# A minibinder against a LuxR-family regulator

Our target was a two-component transcriptional regulator of the LuxR family, from Burkholderiales. The sequence we will look at may be just one domain of that protein.

The target sequence: MLRALQNHPTGNGIVPDAEPSPLSARETEILHLLAKGMSFNEIGEILTISPHTVTAHIKKIYRKLQVHSRGEAVYEASQMGLLHN

The site was mostly helical. On the target, F40, I58 and Y62 offered hydrophobic surface, and K59, R63 and R70 supplied positive charge. N41, P51, H52 and T55 lay in the helices too, while S39, V67, H68 and S69 sat in loops.

The starting binder, 86 residues long: SSPAARKAVAKAKAKLAALTPEERKIEDVIKPLAKEVVKEAGGRIDKDDAQMKVLDRLEDKYGDKYKGNASVVNTIAESWAILVLQ

The predicted pose of the binder on its target:
């Protein structure tokens, strides 16, 4: 199944199949902060976005990962390799 | 309860005490939604998830009615999510 919508990285001539993240760059940032235990309000302060914008992103994350809670989201993201230690 | 939990509860109570009479009318709408959300979760829900579900229910039931009060709505929902989970 072709999933790549990205250009292949430039470089050394080998382009591995990039598995596209289901999450945007912003959603990935928020997911990392969730994994660190930050509250939604703290995430908004760190990223300089409104709490409404944070929860909008959280809903998209939960939908894309097919989860219903913060704990499930962090767990599922870890299993999918979406979190950086 | 832990010291951190007691501090969060005190802060939530202080934010609710500072509401204007008009904002308290909004609190009267949100408080029961927070109780519903926590009850349906069996009391086992993260406060941030509860806050988000409260805001979703508010929008589902009342549409755009409270959009002009987003900051105070968020504060009330956060505060009551914390208090109900105690």

Every structure and binding effect you will hear about was calculated, and nothing was measured. At each step, a script made one or two replacements in the baseline, meaning the best design so far, and the variant was compared with that baseline.

At the outset, the binder's helix 3 made most of the contacts. Its M52 lay against the target's F40, T55, I58, K59 and Y62, and its D48 and D56 formed salt bridges with the target's R70 and K59, respectively. From helix 4, the binder's N74 touched the target's P51, and its E78 hydrogen-bonded to the target's N41.

## The edge of helix 4 and the face of helix 3

Let's begin with N74T, which left predicted binding essentially unchanged. The binder's asparagine had rested against the target's P51, and threonine did the same. Both are small polar residues, and either apparently served for this modest contact. We stayed with the starting design.

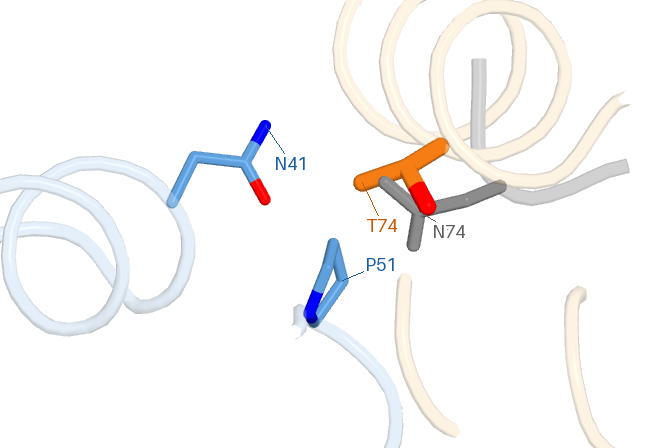
N74T beside the target's N41 and P51, with the old side chain in gray, the new one in orange and target residues in blue, as in all the close-ups. In every panel, a dashed line is a polar contact in that particular model; the discussion ignores those that don't recur across predictions.

With D48K, computed binding went down sharply. The binder's aspartate had touched the target's S39 and F40, accepted a hydrogen bond from the F40 backbone, and paired with R70. The lysine variant could not be placed with confidence, so we have no new contacts to read. Lysine cannot accept that hydrogen bond, though, and a positive charge next to arginine is a likely source of trouble.

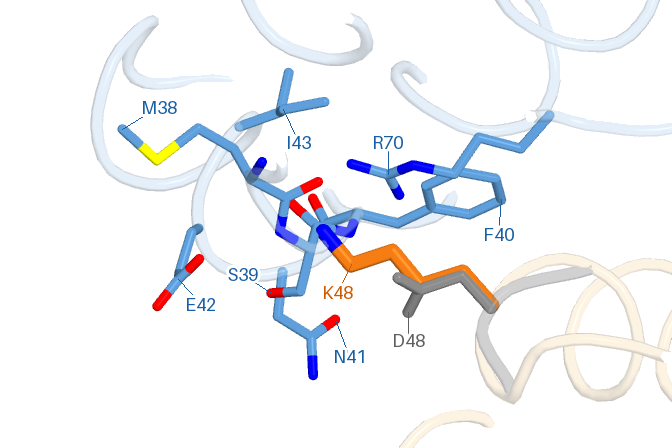
D48K, with the variant laid onto the earlier design's pose, near the target's S39, F40 and R70.

The next step, D46N+M52H, was predicted to bind far worse. The binder's D46, in a loop, had leaned on the target's R70, while M52 covered the hydrophobic patch around the target's F40, I58 and Y62. No reliable arrangement emerged for the variant. It removed a negative charge near an arginine and put a polar ring on a greasy surface, and either could have been responsible.

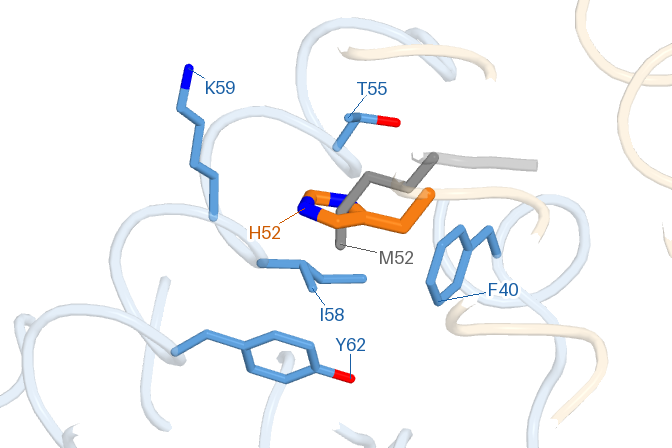
M52H among the target's F40, T55, I58, K59 and Y62.

D46N+M52V was also far inferior by the score, again with no trustworthy model of the complex. Valine is hydrophobic, but it may have been too short to span the target patch that methionine covered. Notice that both of these variants carried D46N, so neither tells us what the replacement at binder position 52 would have done alone.

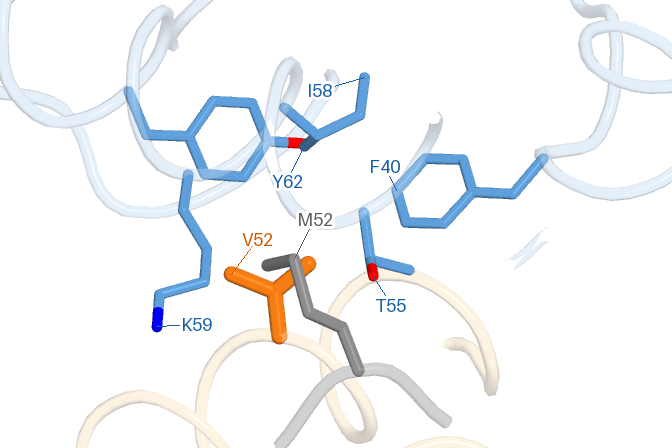
M52V with the target's F40, T55, I58, K59 and Y62.

For D48F+E78Q, predicted binding was reduced. The binder's new phenylalanine lay against the target's L34, F40 and R70, but could make neither the backbone hydrogen bond nor the salt bridge of aspartate. Glutamine at 78 only grazed the target's N41, where glutamate had made a hydrogen bond. The binder's D49 and M52 also let go of the target's Y62. New contacts from the binder's Q51 and E59 apparently fell short of compensating, and we cannot divide the cost between the two replacements.

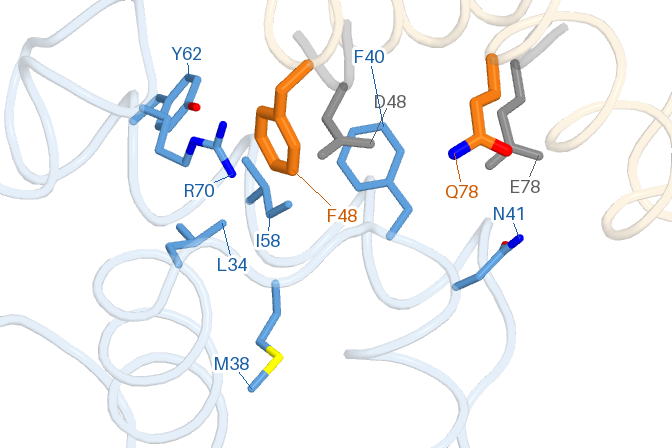
D48F+E78Q, with target residues including L34, F40, N41, Y62 and R70.

Then came M52F on its own, and computed binding fell a long way. Phenylalanine kept the target's I58, K59 and Y62 but lost F40 and T55. The binder's L55 picked up the target's T55, and its E59 and A70 also found partners, while its D49 stopped packing on the target's Y62. Perhaps the rigid ring fitted this surface less well than flexible methionine. Being hydrophobic was evidently not enough.

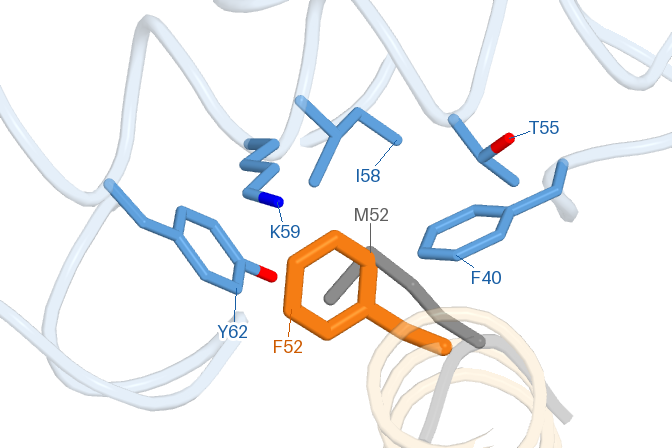
M52F against the target's F40, T55, I58, K59 and Y62.

## The start of helix 3 and the loop before it

D48N was predicted to bind about as well as the baseline. Asparagine touched the target's L34, F40 and R70, without the aspartate's salt bridge or backbone hydrogen bond. Meanwhile the binder's D46 took up a salt bridge with the target's R70, and its S71 made a backbone hydrogen bond to the target's N41, although E78's bond there and some packing on the target's Y62 disappeared. These trades may have balanced out. The charge at position 48 was dispensable here, but the replacement was not kept.

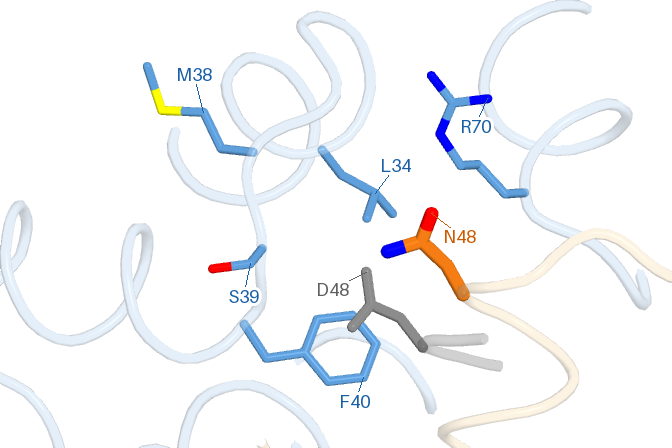
D48N near the target's L34, M38, S39, F40 and R70.

With K47Q, computed binding went up. The binder's lysine had only brushed the target's S39, and glutamine made no lasting contact at all, so the visible differences lay elsewhere. The binder's D46 formed a salt bridge with the target's R70, its K53 hydrogen-bonded to the backbone of the target's H68, and its D56 packed against the target's K59. The contacts of the binder's N74 and E78 dropped away. One plausible reading is that removing a positive charge suited a positively charged site. K47Q entered the baseline.

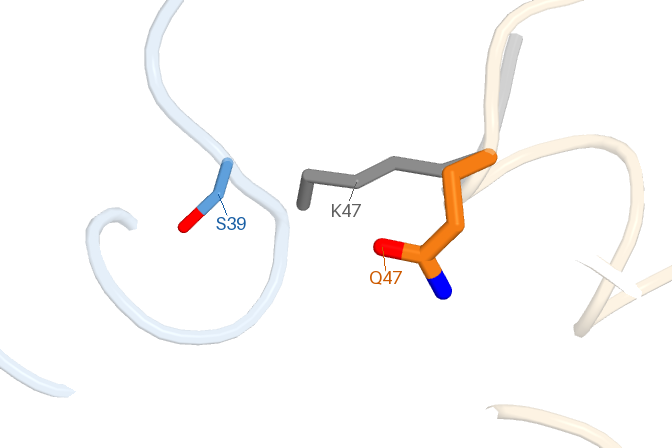
K47Q beside the target's S39.

D46E+K53R was expected to hurt, and badly. Both replacements preserved charge, and both preserved their interactions: the binder's E46 still paired with the target's R70, and its R53 still bonded to the backbone of the target's H68. The only loss was the packing of the binder's D49 on the target's Y62. The contacts do not explain so large a drop.

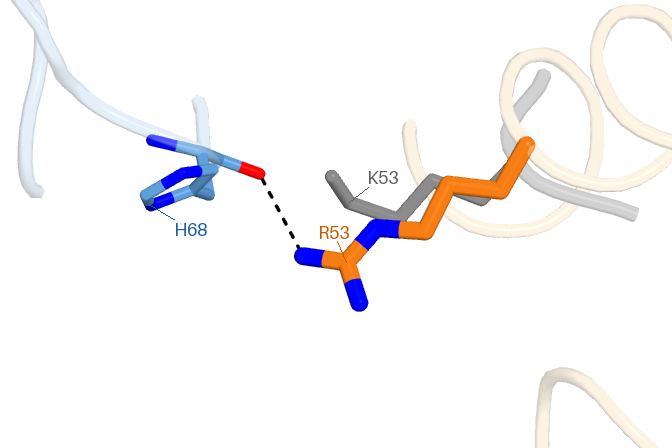
K53R next to the target's H68.

## The middle of helix 3 and its neighbours on helix 4

Returning to binder position 52, M52Y improved predicted binding. Tyrosine held on to the target's F40, I58, K59 and Y62, gave up T55, and reached H68. The binder shifted on the target, so that its L55 met the target's T55, its E59 paired with the target's K59, and its N74 met the target's H52. In exchange, the binder's D49 lost the target's Y62, and its K53 lost the bond to H68.

Why tyrosine, when phenylalanine had fared so poorly? Tyrosine kept the target's F40, and its hydroxyl may have suited the polar rim of the patch. But K47Q had arrived in between, so the comparison is imperfect. The baseline now carried K47Q+M52Y.

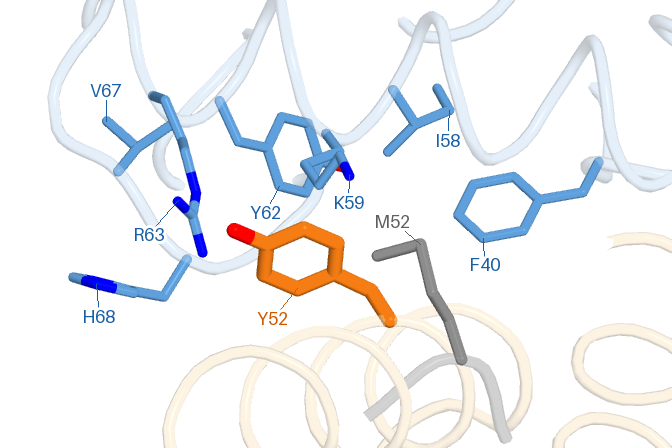
M52Y with target residues including F40, I58, K59, Y62 and H68.

One helical turn along, D56F was predicted to bind much worse. In this baseline the binder's aspartate hardly reached the target's H68, so there was little direct contact to lose, yet the variant gave no dependable pose. A second large ring so close to the binder's Y52 may have been hard to accommodate.

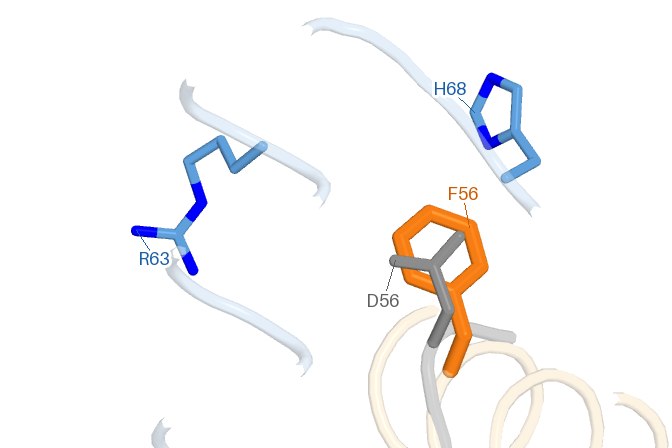
D56F near the target's R63 and H68.

Computed binding also dropped steeply for D60W+N74E, which left the binder's placement uncertain. Its D60 had no persistent target contact, whereas its N74 by now lay against the target's H52 and T55 and hydrogen-bonded to T55. A longer, charged glutamate could have spoiled that fit, or the bulky tryptophan could have interfered on helix 3. This step could not separate the two.

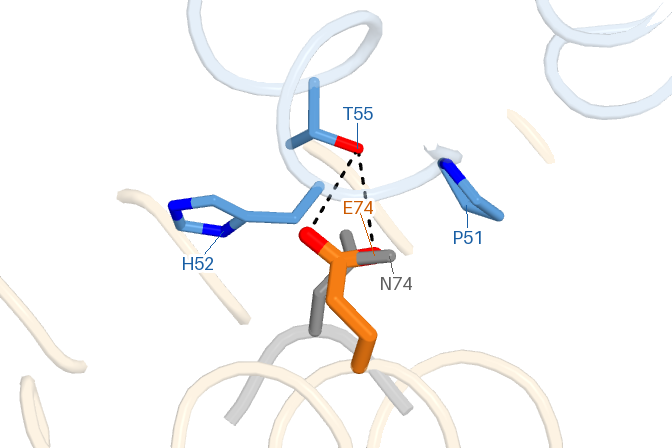
N74E with the target's P51, H52 and T55.

Y52I made no appreciable difference to predicted binding. Isoleucine covered the target's F40, I58, K59 and Y62, regained T55 and released H68. The binder's D49 also recovered its hydrogen bond to the target's Y62. So an aliphatic side chain could apparently do this job as well as tyrosine. With no clear gain, the baseline kept Y52.

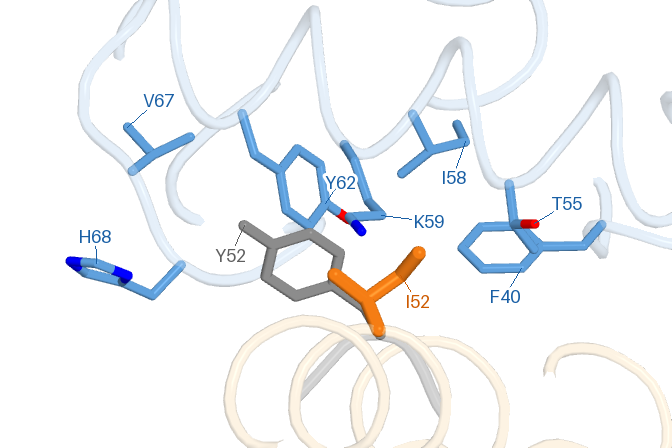
Y52I among target residues including F40, T55, I58, Y62 and H68.

Over on helix 4, S71M came out far inferior by the score. The binder's serine had touched the target's H52, and methionine touched it too, with no other change in contacts. There may have been little room for a long side chain, but the contacts themselves offer no explanation.

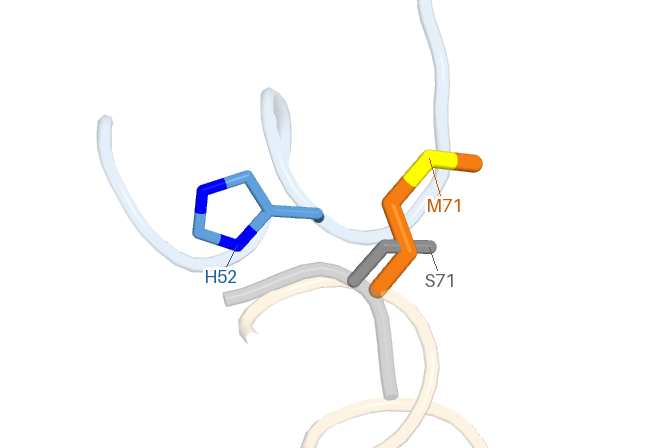
S71M beside the target's H52.

Next, Y52I+D56F was predicted to bind better than the baseline. The binder's I52 covered the target's F40, I58, K59 and Y62. Its F56, replacing an aspartate that scarcely touched anything, lay against the target's K59, Y62, R63 and H68. An aromatic ring can pack well against both other rings and the long stems of lysine and arginine.

Recall that Y52I alone had been neutral and D56F alone strongly unfavorable. The binder's Y52 had occupied the target's K59, Y62 and H68, which F56 also used, so the likely explanation is that the smaller isoleucine made room for the new ring. Both replacements were carried forward, together with K47Q.

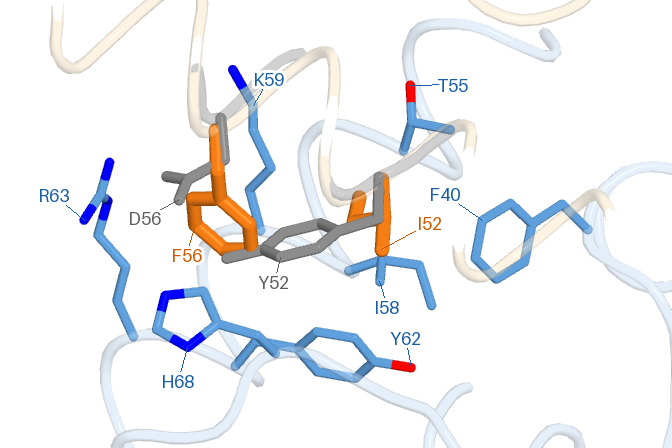
Y52I+D56F with target residues including F40, I58, K59, Y62, R63 and H68.

## The rim of the site

After D60G, computed binding stayed about level. Neither aspartate nor glycine at this binder position made a stable contact with the target, although the binder's F56 lost touch with the target's R63. The side chain at 60 seemed to contribute little, and the baseline stood.

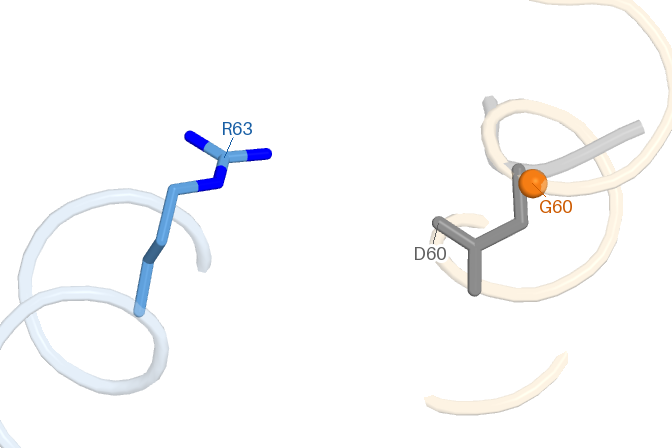
D60G near the target's R63.

N74M was expected to hurt. Methionine touched the target's H52 and T55 and extended to A56, but gave up the asparagine's hydrogen bond to T55. Among other rearrangements, the binder's L55 moved from the target's T55 to K59, and its S71 left the target's H52. The extra reach probably did not repay the loss of a compact polar fit.

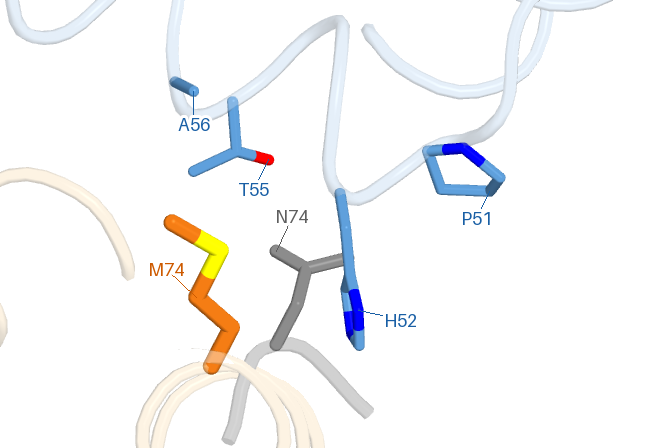
N74M with the target's P51, H52, T55 and A56.

F56N+N74A likewise reduced predicted binding. Asparagine at binder position 56 made only glancing contact with the target's K59, abandoning Y62, R63 and H68. Alanine at 74 kept the target's H52 but lost T55 and its hydrogen bond. The binder's E59 also lost a salt bridge to the target's R63, while its D49 regained a bond to the target's Y62. Both replacements removed contacts, and both may have contributed.

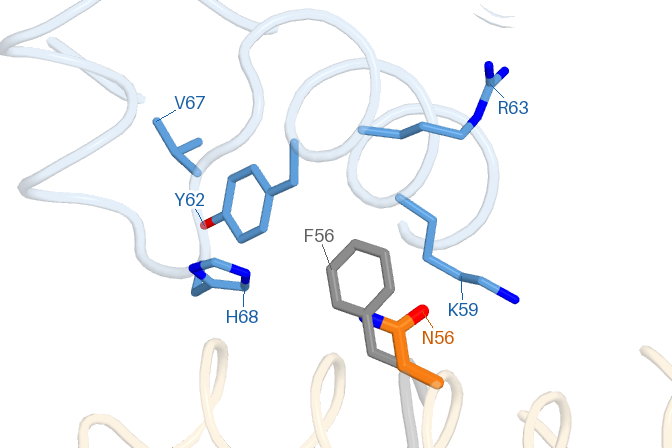
F56N beside the target's K59, Y62, R63, V67 and H68.

D48V+D60S was predicted to bind far worse. The binder's valine merely rested on the target's R70, losing the salt bridge and all contact with S39 and F40. Serine at 60, like aspartate, held nothing on the target. The binder's D46 picked up the salt bridge to R70, but its I52 and F56 each lost some packing. Since position 60 had tolerated glycine, valine is the likelier cause, though it was never tested alone.

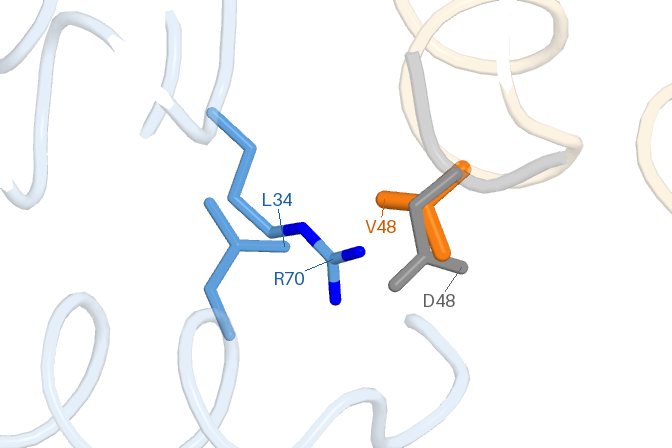
D48V, with the old binder laid onto the new pose, near the target's L34 and R70.

## What this site asks of a binder

The best design overall carried K47Q+M52I+D56F relative to the start. It was predicted to bind far better than the starting design, with a confidently modelled interface.

Its sequence: SSPAARKAVAKAKAKLAALTPEERKIEDVIKPLAKEVVKEAGGRIDQDDAQIKVLFRLEDKYGDKYKGNASVVNTIAESWAILVLQ

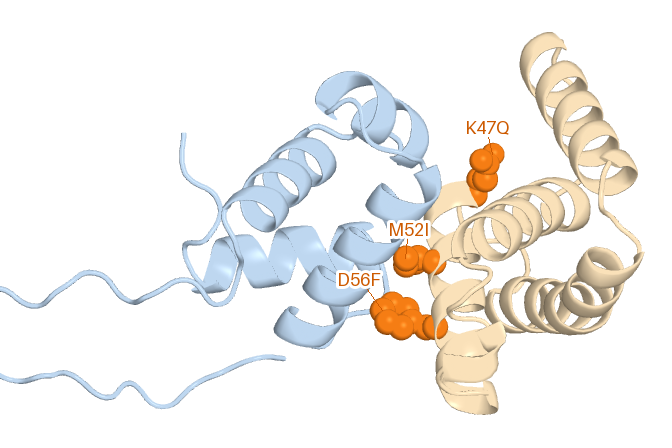
The whole final complex, with the target in pale blue, the binder in pale orange and the side chains that differ from the start as orange spheres.

So what did the predictions favor? At the centre, they favored a matched hydrophobic pair on helix 3: isoleucine at binder position 52 over the target's F40, I58 and Y62, and phenylalanine at 56 against the target's K59, Y62, R63 and H68. Tyrosine served at 52 while 56 was aspartate, but rings at both positions fared very poorly, as did phenylalanine at 52 in the starting design.

Around that centre, they favored polar and acidic residues facing the target's positive charges. Binder position 48 suited aspartate, which engaged the target's R70 and the F40 backbone. Asparagine was tolerated there, while lysine and the variants carrying hydrophobic residues lost ground. Next door at 47, glutamine was preferred to lysine. The binder's D49 bonded to the target's R70 backbone, its E59 paired with the target's K59 and R63, and its L55 covered the target's T55, though none of those three was varied.

On helix 4, the predictions favored compact polar side chains near the target's H52 and T55, with serine at 71 and a hydrogen-bonding asparagine at 74, while the binder's E78 reached the target's N41. The things to avoid, by these calculations, were methionine at 71 or 74, positive charge at the start of helix 3, and a large residue at 56 without room made for it at 52.